# Shaping a minibinder against MoaD

This site on MoaD, a bacterial molybdenum cofactor biosynthesis protein, posed a mixed chemical problem: nonpolar side chains on its strands lay beside charged residues and exposed loop backbone. A binder covering such a surface had to reckon with both shape and hydrogen bonding.

Target sequence: MKIKYFAYLRDTTHTAAEHYSQPAATIGDLLEVLCQRYGPGFSRWIRTPEGGISTIAIILINGKDIRDGAWVDTPLSPEDEICIFPPVAGG

Starting binder, 65 residues in three helices: DPSTDDEIDKIFDEVVEAAKKSGDPEAVVNAYAKKFLKLMKRAGMTVAESRVLEMLRSHVKYFLQ

Computed backbone of the complex, before any changes:
């Protein structure tokens, strides 16, 4: 999988994009791994205070918004391209 | 295309800088949302305008406070 970061996520990850080759069944699983990997500097932009994923965030799989699909339960494939546009203020 | 991705990313800083200089930050957000959508479409991304407006408005509000 290829992950593209925007806005503050580029600062938190120190990259515009990365290749991700480990198992992740859904976009929610991937986001959980990324939050753990990059710590609070990443999760504060992505999560609500309740721990869910901010609904203001725009997250695309192959150019398609996961909000139009199964949200965080949207399945992933190894060849997918993910774009993450974080909210700043949370949901 | 990485160059289009970088143009999209620059919007996050450019919209804040423009809003700080403007007497009408909402007009700035609207203009940049249109630019954001054009760039997203060029990159093969499909997102509703209302989602982009909400995100950019939230972004600007955070940095103007």
């Amino acid at each position: 999988m290829k992950i593209k970061y925007f806005a503050y996520l580029r600062d938190t990850t120190h990259t515009a994009a990365e290749h991700y080759s480990q198992p992740a069944a859904t976009i929610g699983d991937l986001l959980e791994v990324l939050c753990q990997r990059y710590g609070p500097g990443f999760s504060r932009w992505i999560r609500t205070p309740e721990g869910g994923i901010s609904t203001i965030a725009i997250i695309l799989i192959n150019g398609k918004d996961i909000r139009d699909g199964a949200w965080v339960d949207t399945p992933l494939s190894p060849e997918d391209e993910i774009c993450i546009f974080p909210p700043v203020a949370g949901g | 295309d990485p160059s289009t991705d970088d143009e999209i990313d620059k919007i996050f800083d450019e919209v804040v800088e423009a809003a700080k200089k403007s007497g009408d930050p909402e007009a700035v957000v609207n203009a940049y949302a249109k630019k954001f959508l054009k760039l997203m479409k060029r990159a093969g991304m499909t997102v509703a305008e209302s989602r982009v407006l909400e995100m950019l408005r939230s972004h600007v509000k955070y940095f103007l406070q």

All structures and effects came from computation, not from experiment. Each mutant was compared with the parent, the best design up to that point. Residues belong to the binder unless marked as the target's.

## Helix 1 and the strand surface

The first mutant was D5W/E54I. D5 formed a salt bridge with target K4 and touched target F6, while E54 lay against target I56. Predicted binding was far weaker. W5 reached target C83 but gave up the salt bridge, a plausible cost, although I54, still beside target I56, may have contributed.

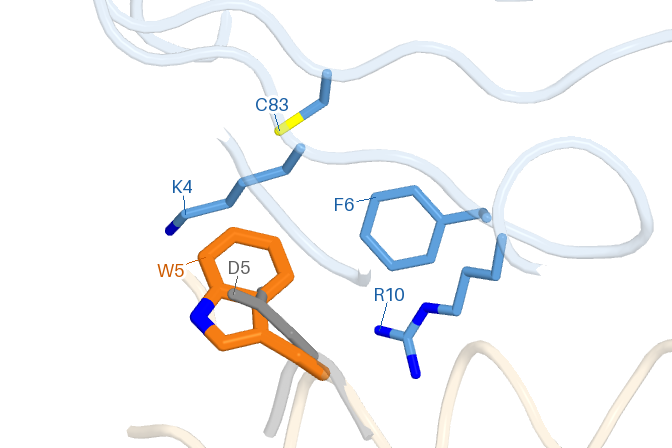
D5W beside target K4, F6 and C83, with the old side chain gray, the new one orange and target residues blue. These views use one predicted model apiece and draw its polar contacts as dashes; the text counts only contacts that most of the models share.

F36Y/M45H changed two neighbours of target F85; M45 also touched target L60, G63 and C83. Predicted binding weakened. Y36 kept its contact, but H45 lost target C83 and F85, suggesting that a polar ring suited this nonpolar patch poorly.

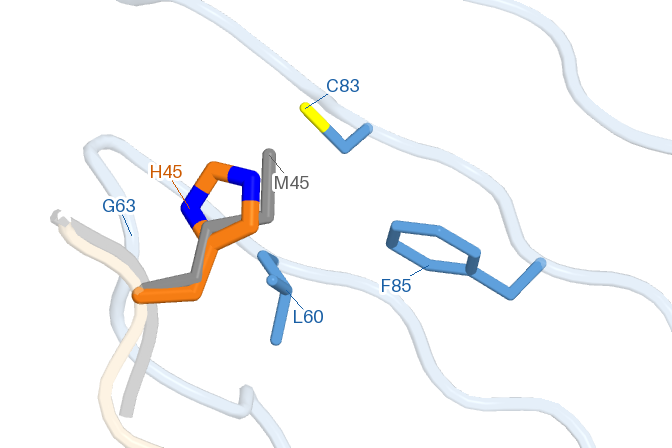
M45H with target L60, G63, C83 and F85.

In E7Q/D9S, E7 had no steady partner, whereas D9 formed a hydrogen bond to the target's A7 backbone and a salt bridge with its R10. Predicted binding was essentially unchanged. S9 kept the hydrogen bond, so the salt bridge appeared dispensable here, perhaps offset by new helix 3 contacts.

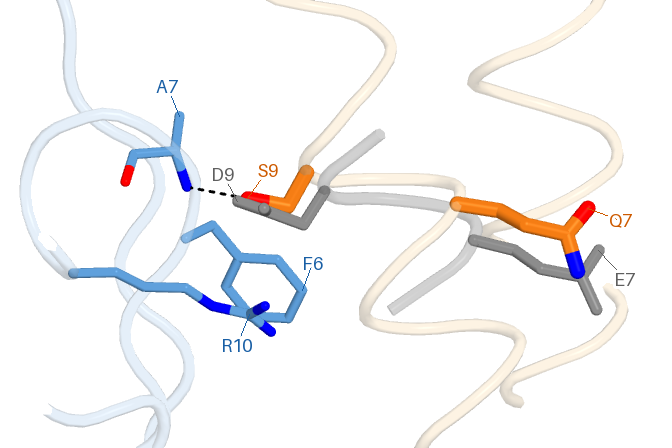
E7Q/D9S with target F6, A7 and R10.

D5W/F63L again replaced the partner of target K4, along with F63, which rested on target Y8. The mutant was predicted to bind more weakly. W5 lost the salt bridge and L63 only grazed target Y8; either loss could have been responsible.

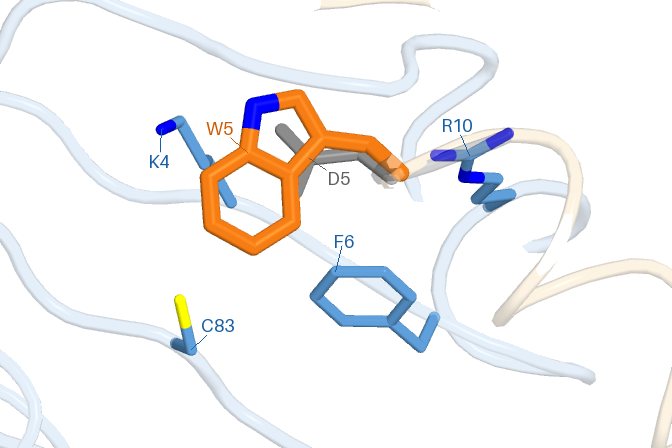
D5W with target K4, F6, R10 and C83.

## Around the target's A7 and Y8

F12Y added a hydroxyl to a ring touching target A7 and F85. Predicted binding strengthened, and this mutant became the parent. Y12 retained only target A7, while S58 gained target I56 and Y62 gained target A89. The binder may have settled differently, since the ring's own contacts did not explain the gain.

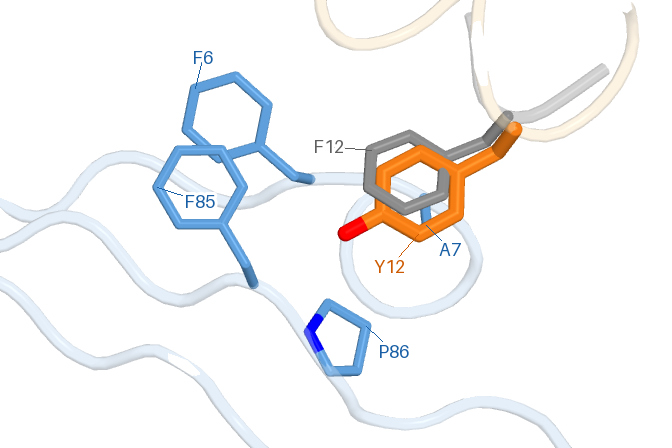
F12Y with target A7, F85 and P86.

D9I removed the carboxylate that engaged the target's A7 backbone and R10. The result was much weaker predicted binding. I9 touched target F6 and R10 but made neither polar interaction, and D6 also lost its salt bridge to target R10. A nonpolar side chain probably left these groups unsatisfied.

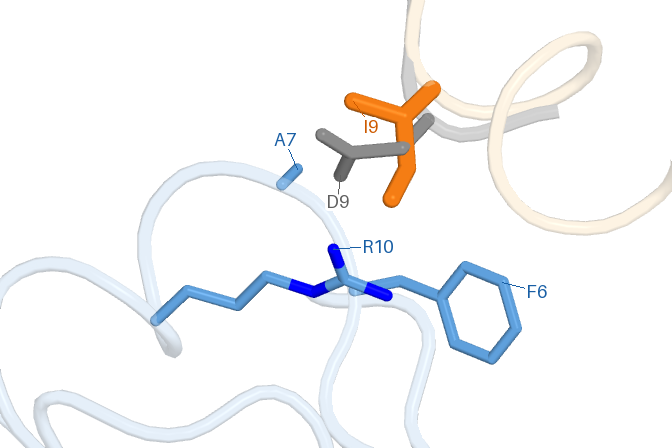
D9I with target F6, A7 and R10.

Y12L/V52W replaced the ring beside target A7 and a valine that scarcely reached target I58. Predicted binding fell sharply. L12 still touched target A7 and W52 met target I58, L60 and F85, but D5, D6 and I8 all lost contacts. The changes in bulk may have displaced helix 1.

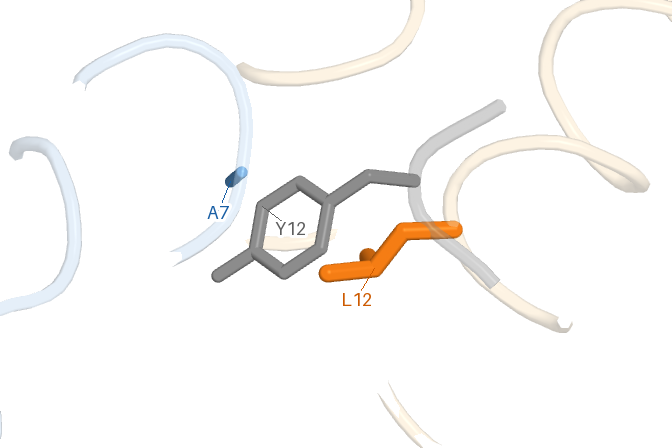
Y12L near target A7, with the old binder laid onto the new pose.

H59Q exchanged a histidine lying against target V88 for an amide. Binding was predicted to be weaker. Q59 kept that contact and hydrogen-bonded to target Y8, while S58 lost target I56. The contacts offered no clear explanation.

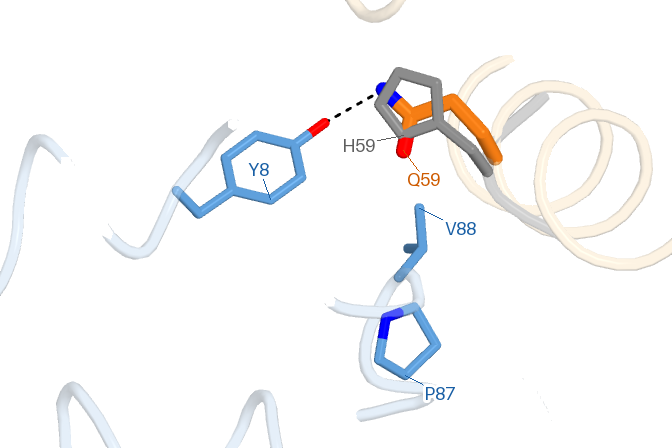
H59Q with target Y8, P87 and V88.

D9T returned to the partner of target A7 and R10. Weaker predicted binding followed. T9 preserved the backbone hydrogen bond without the salt bridge, as serine had in the earlier parent. That bond may explain why both fared better than isoleucine, while threonine's branching perhaps fitted less easily than serine.

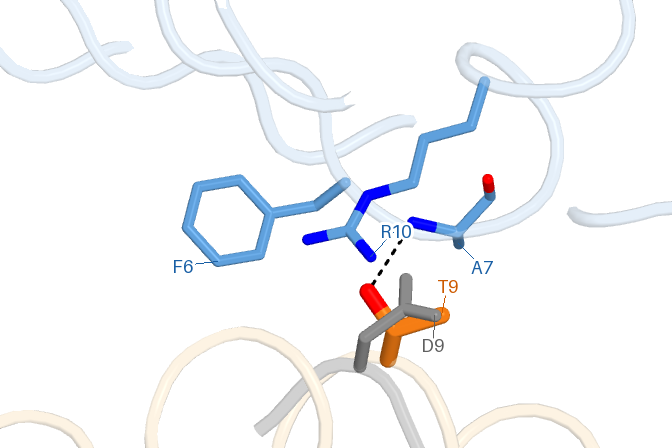
D9T with target F6, A7 and R10.

D1S/I8R altered a terminal residue that brushed target K4 and an isoleucine set against target F6 and F85. Predicted binding became far weaker. S1 had no steady partner, and R8 kept only target F85. Placing a charge on this aromatic patch was a likely, though unisolated, cause.

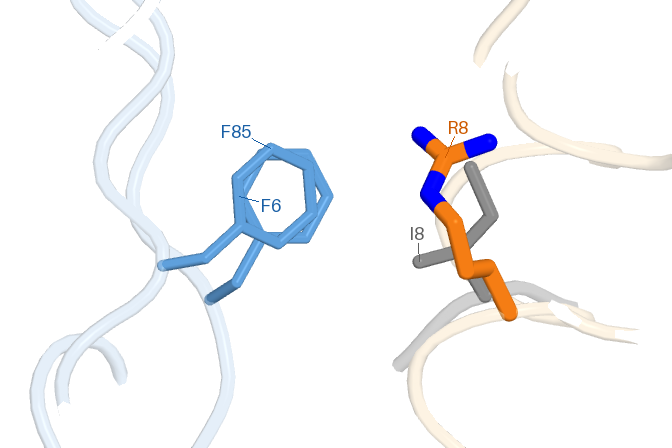
I8R with target F6 and F85.

## Helix 3 and the edges of the site

In D6N/M55L, D6 had paired with target R10, and M55 had touched target I58 and F85. Predicted binding held steady. N6 substituted a hydrogen bond for the salt bridge, L55 traded target F85 for P87, and Y12 bonded to the target's P86 backbone. Gains and losses apparently balanced.

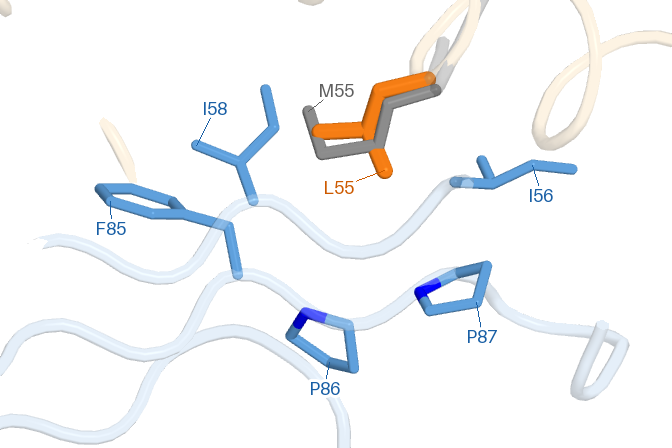
M55L with target I58, F85 and P87.

M55L/H59Q changed the same methionine together with the histidine beside target V88. There was no appreciable change in predicted binding. L55 reached target P87, Q59 bonded to target Y8, and Y12 again bonded to target P86. Since H59Q alone had been unfavorable, leucine seemed to compensate.

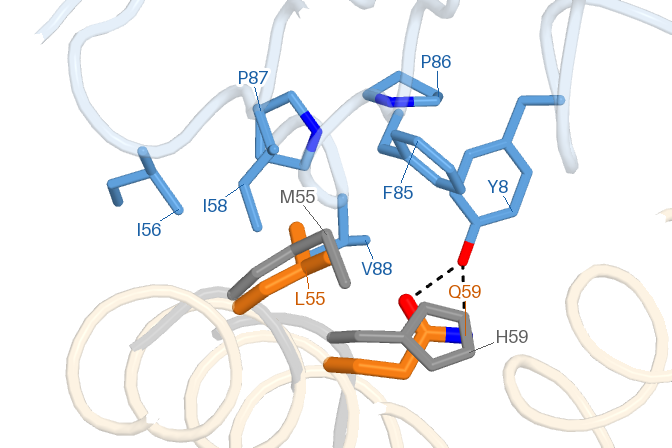
M55L/H59Q with target Y8, I58, P87 and V88.

R51L removed an arginine that hydrogen-bonded to the target's T55 and A57 backbone and paired with its D65, despite lying near its positive R67. Predicted binding was weaker. L51 still touched target I58 and R67, but the lost polar network probably outweighed any relief from repulsion.

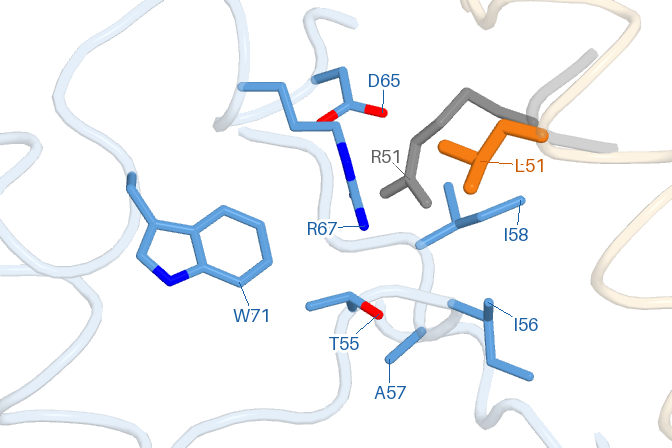
R51L with target T55, A57, I58, D65 and R67.

M55L/S58H replaced the methionine on target I58 and F85 and a serine against target I56. This pair gave stronger predicted binding and was carried forward. L55 met target I58 and P87, H58 stayed on target I56, Y12 bonded to target P86, and H59 regained target Y8. Earlier M55L pairs had been neutral, hinting that the larger histidine helped, but it was never tested alone.

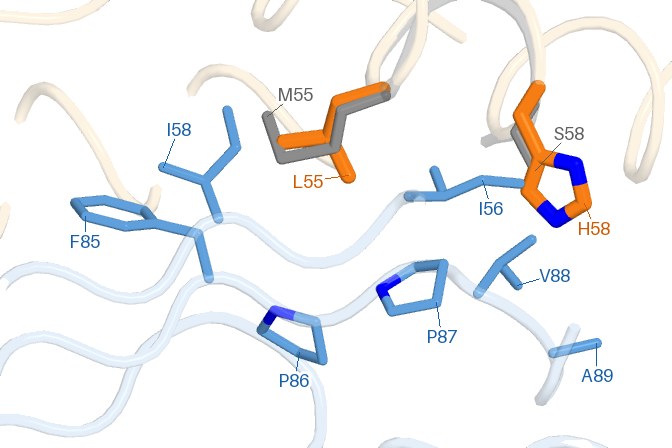
M55L/S58H with target I56, I58, F85 and P87.

V52I/Y62S changed a marginal neighbour of target I58 and the ring resting on target V88. Predicted binding declined. I52 remained marginal, and S62 hydrogen-bonded to the target's V88 and G90 backbone. However, H59 and F63 both lost target Y8, so the new bonds may not have repaid the lost packing.

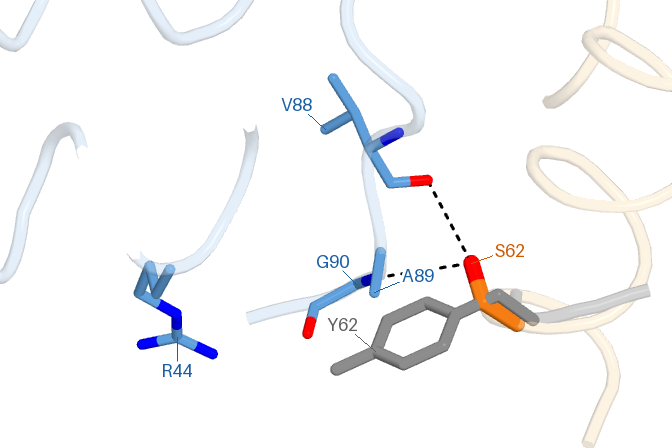
Y62S with target V88, A89 and G90.

T4I/D6N involved a threonine without a steady partner and an aspartate paired with target R10. Predicted binding stayed about level. I4 found no lasting contact either, and N6 hydrogen-bonded to target R10, again suggesting that a neutral polar partner sufficed.

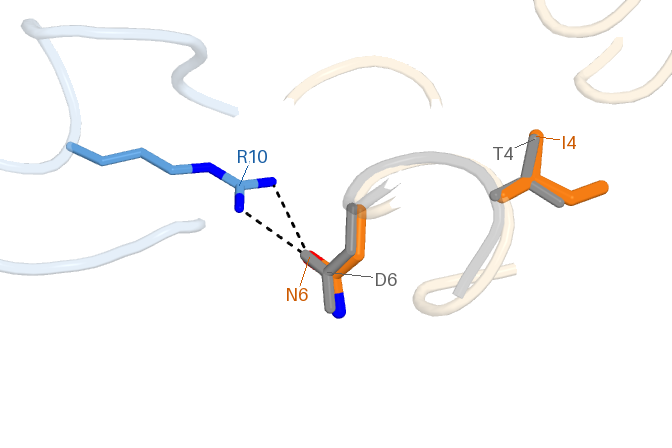
T4I/D6N with target R10.

F36M/H59Q replaced the ring against target F85 and the histidine touching target Y8 and V88. Predicted binding grew stronger, and both mutations were kept. M36 maintained its contact, Q59 bonded to target Y8, H58 bonded to the target's V88 backbone, and Y12 settled against target Y8 and P86. Glutamine may have suited its new neighbours, or flexible methionine may have supplied the gain.

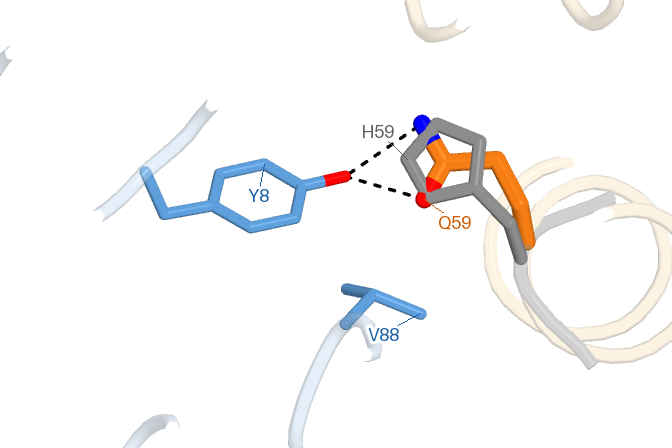
H59Q with target Y8 and V88.

## The whole interface

The best design carried F12Y/F36M/M55L/S58H/H59Q, and its predicted binding was far stronger than that of the starting binder.

Final sequence: DPSTDDEIDKIYDEVVEAAKKSGDPEAVVNAYAKKMLKLMKRAGMTVAESRVLELLRHQVKYFLQ

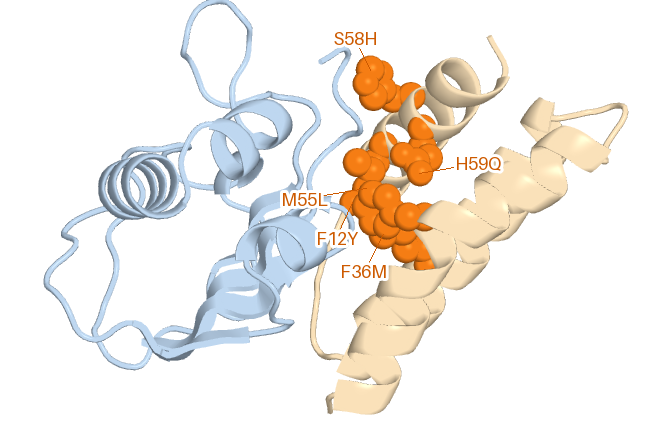
The final complex, with the target pale blue, the binder pale orange and side chains that differ from the start as orange spheres.

The predictions favored nonpolar side chains at binder positions 8, 36, 40, 45, 47 and 55, covering target F6, I58, L60 and F85. Around them, they favored specific polar partners: D5 for target K4, a small hydrogen-bonding residue at position 9 for the target's A7 backbone, and R51 for target D65 and the nearby loop backbone. Position 6 accepted either aspartate or asparagine. Along target Y8 and P86 to A89, the preferred combination was Y12, L55, H58, Q59 and Y62, although glutamine was unfavorable when introduced alone.

The changes to avoid were nonpolar replacements at positions 9 and 51 and, on the less certain evidence of paired mutations, tryptophan at 5 or 52, charged or polar residues at 8 or 45, and loss of the rings at 12, 62 or 63.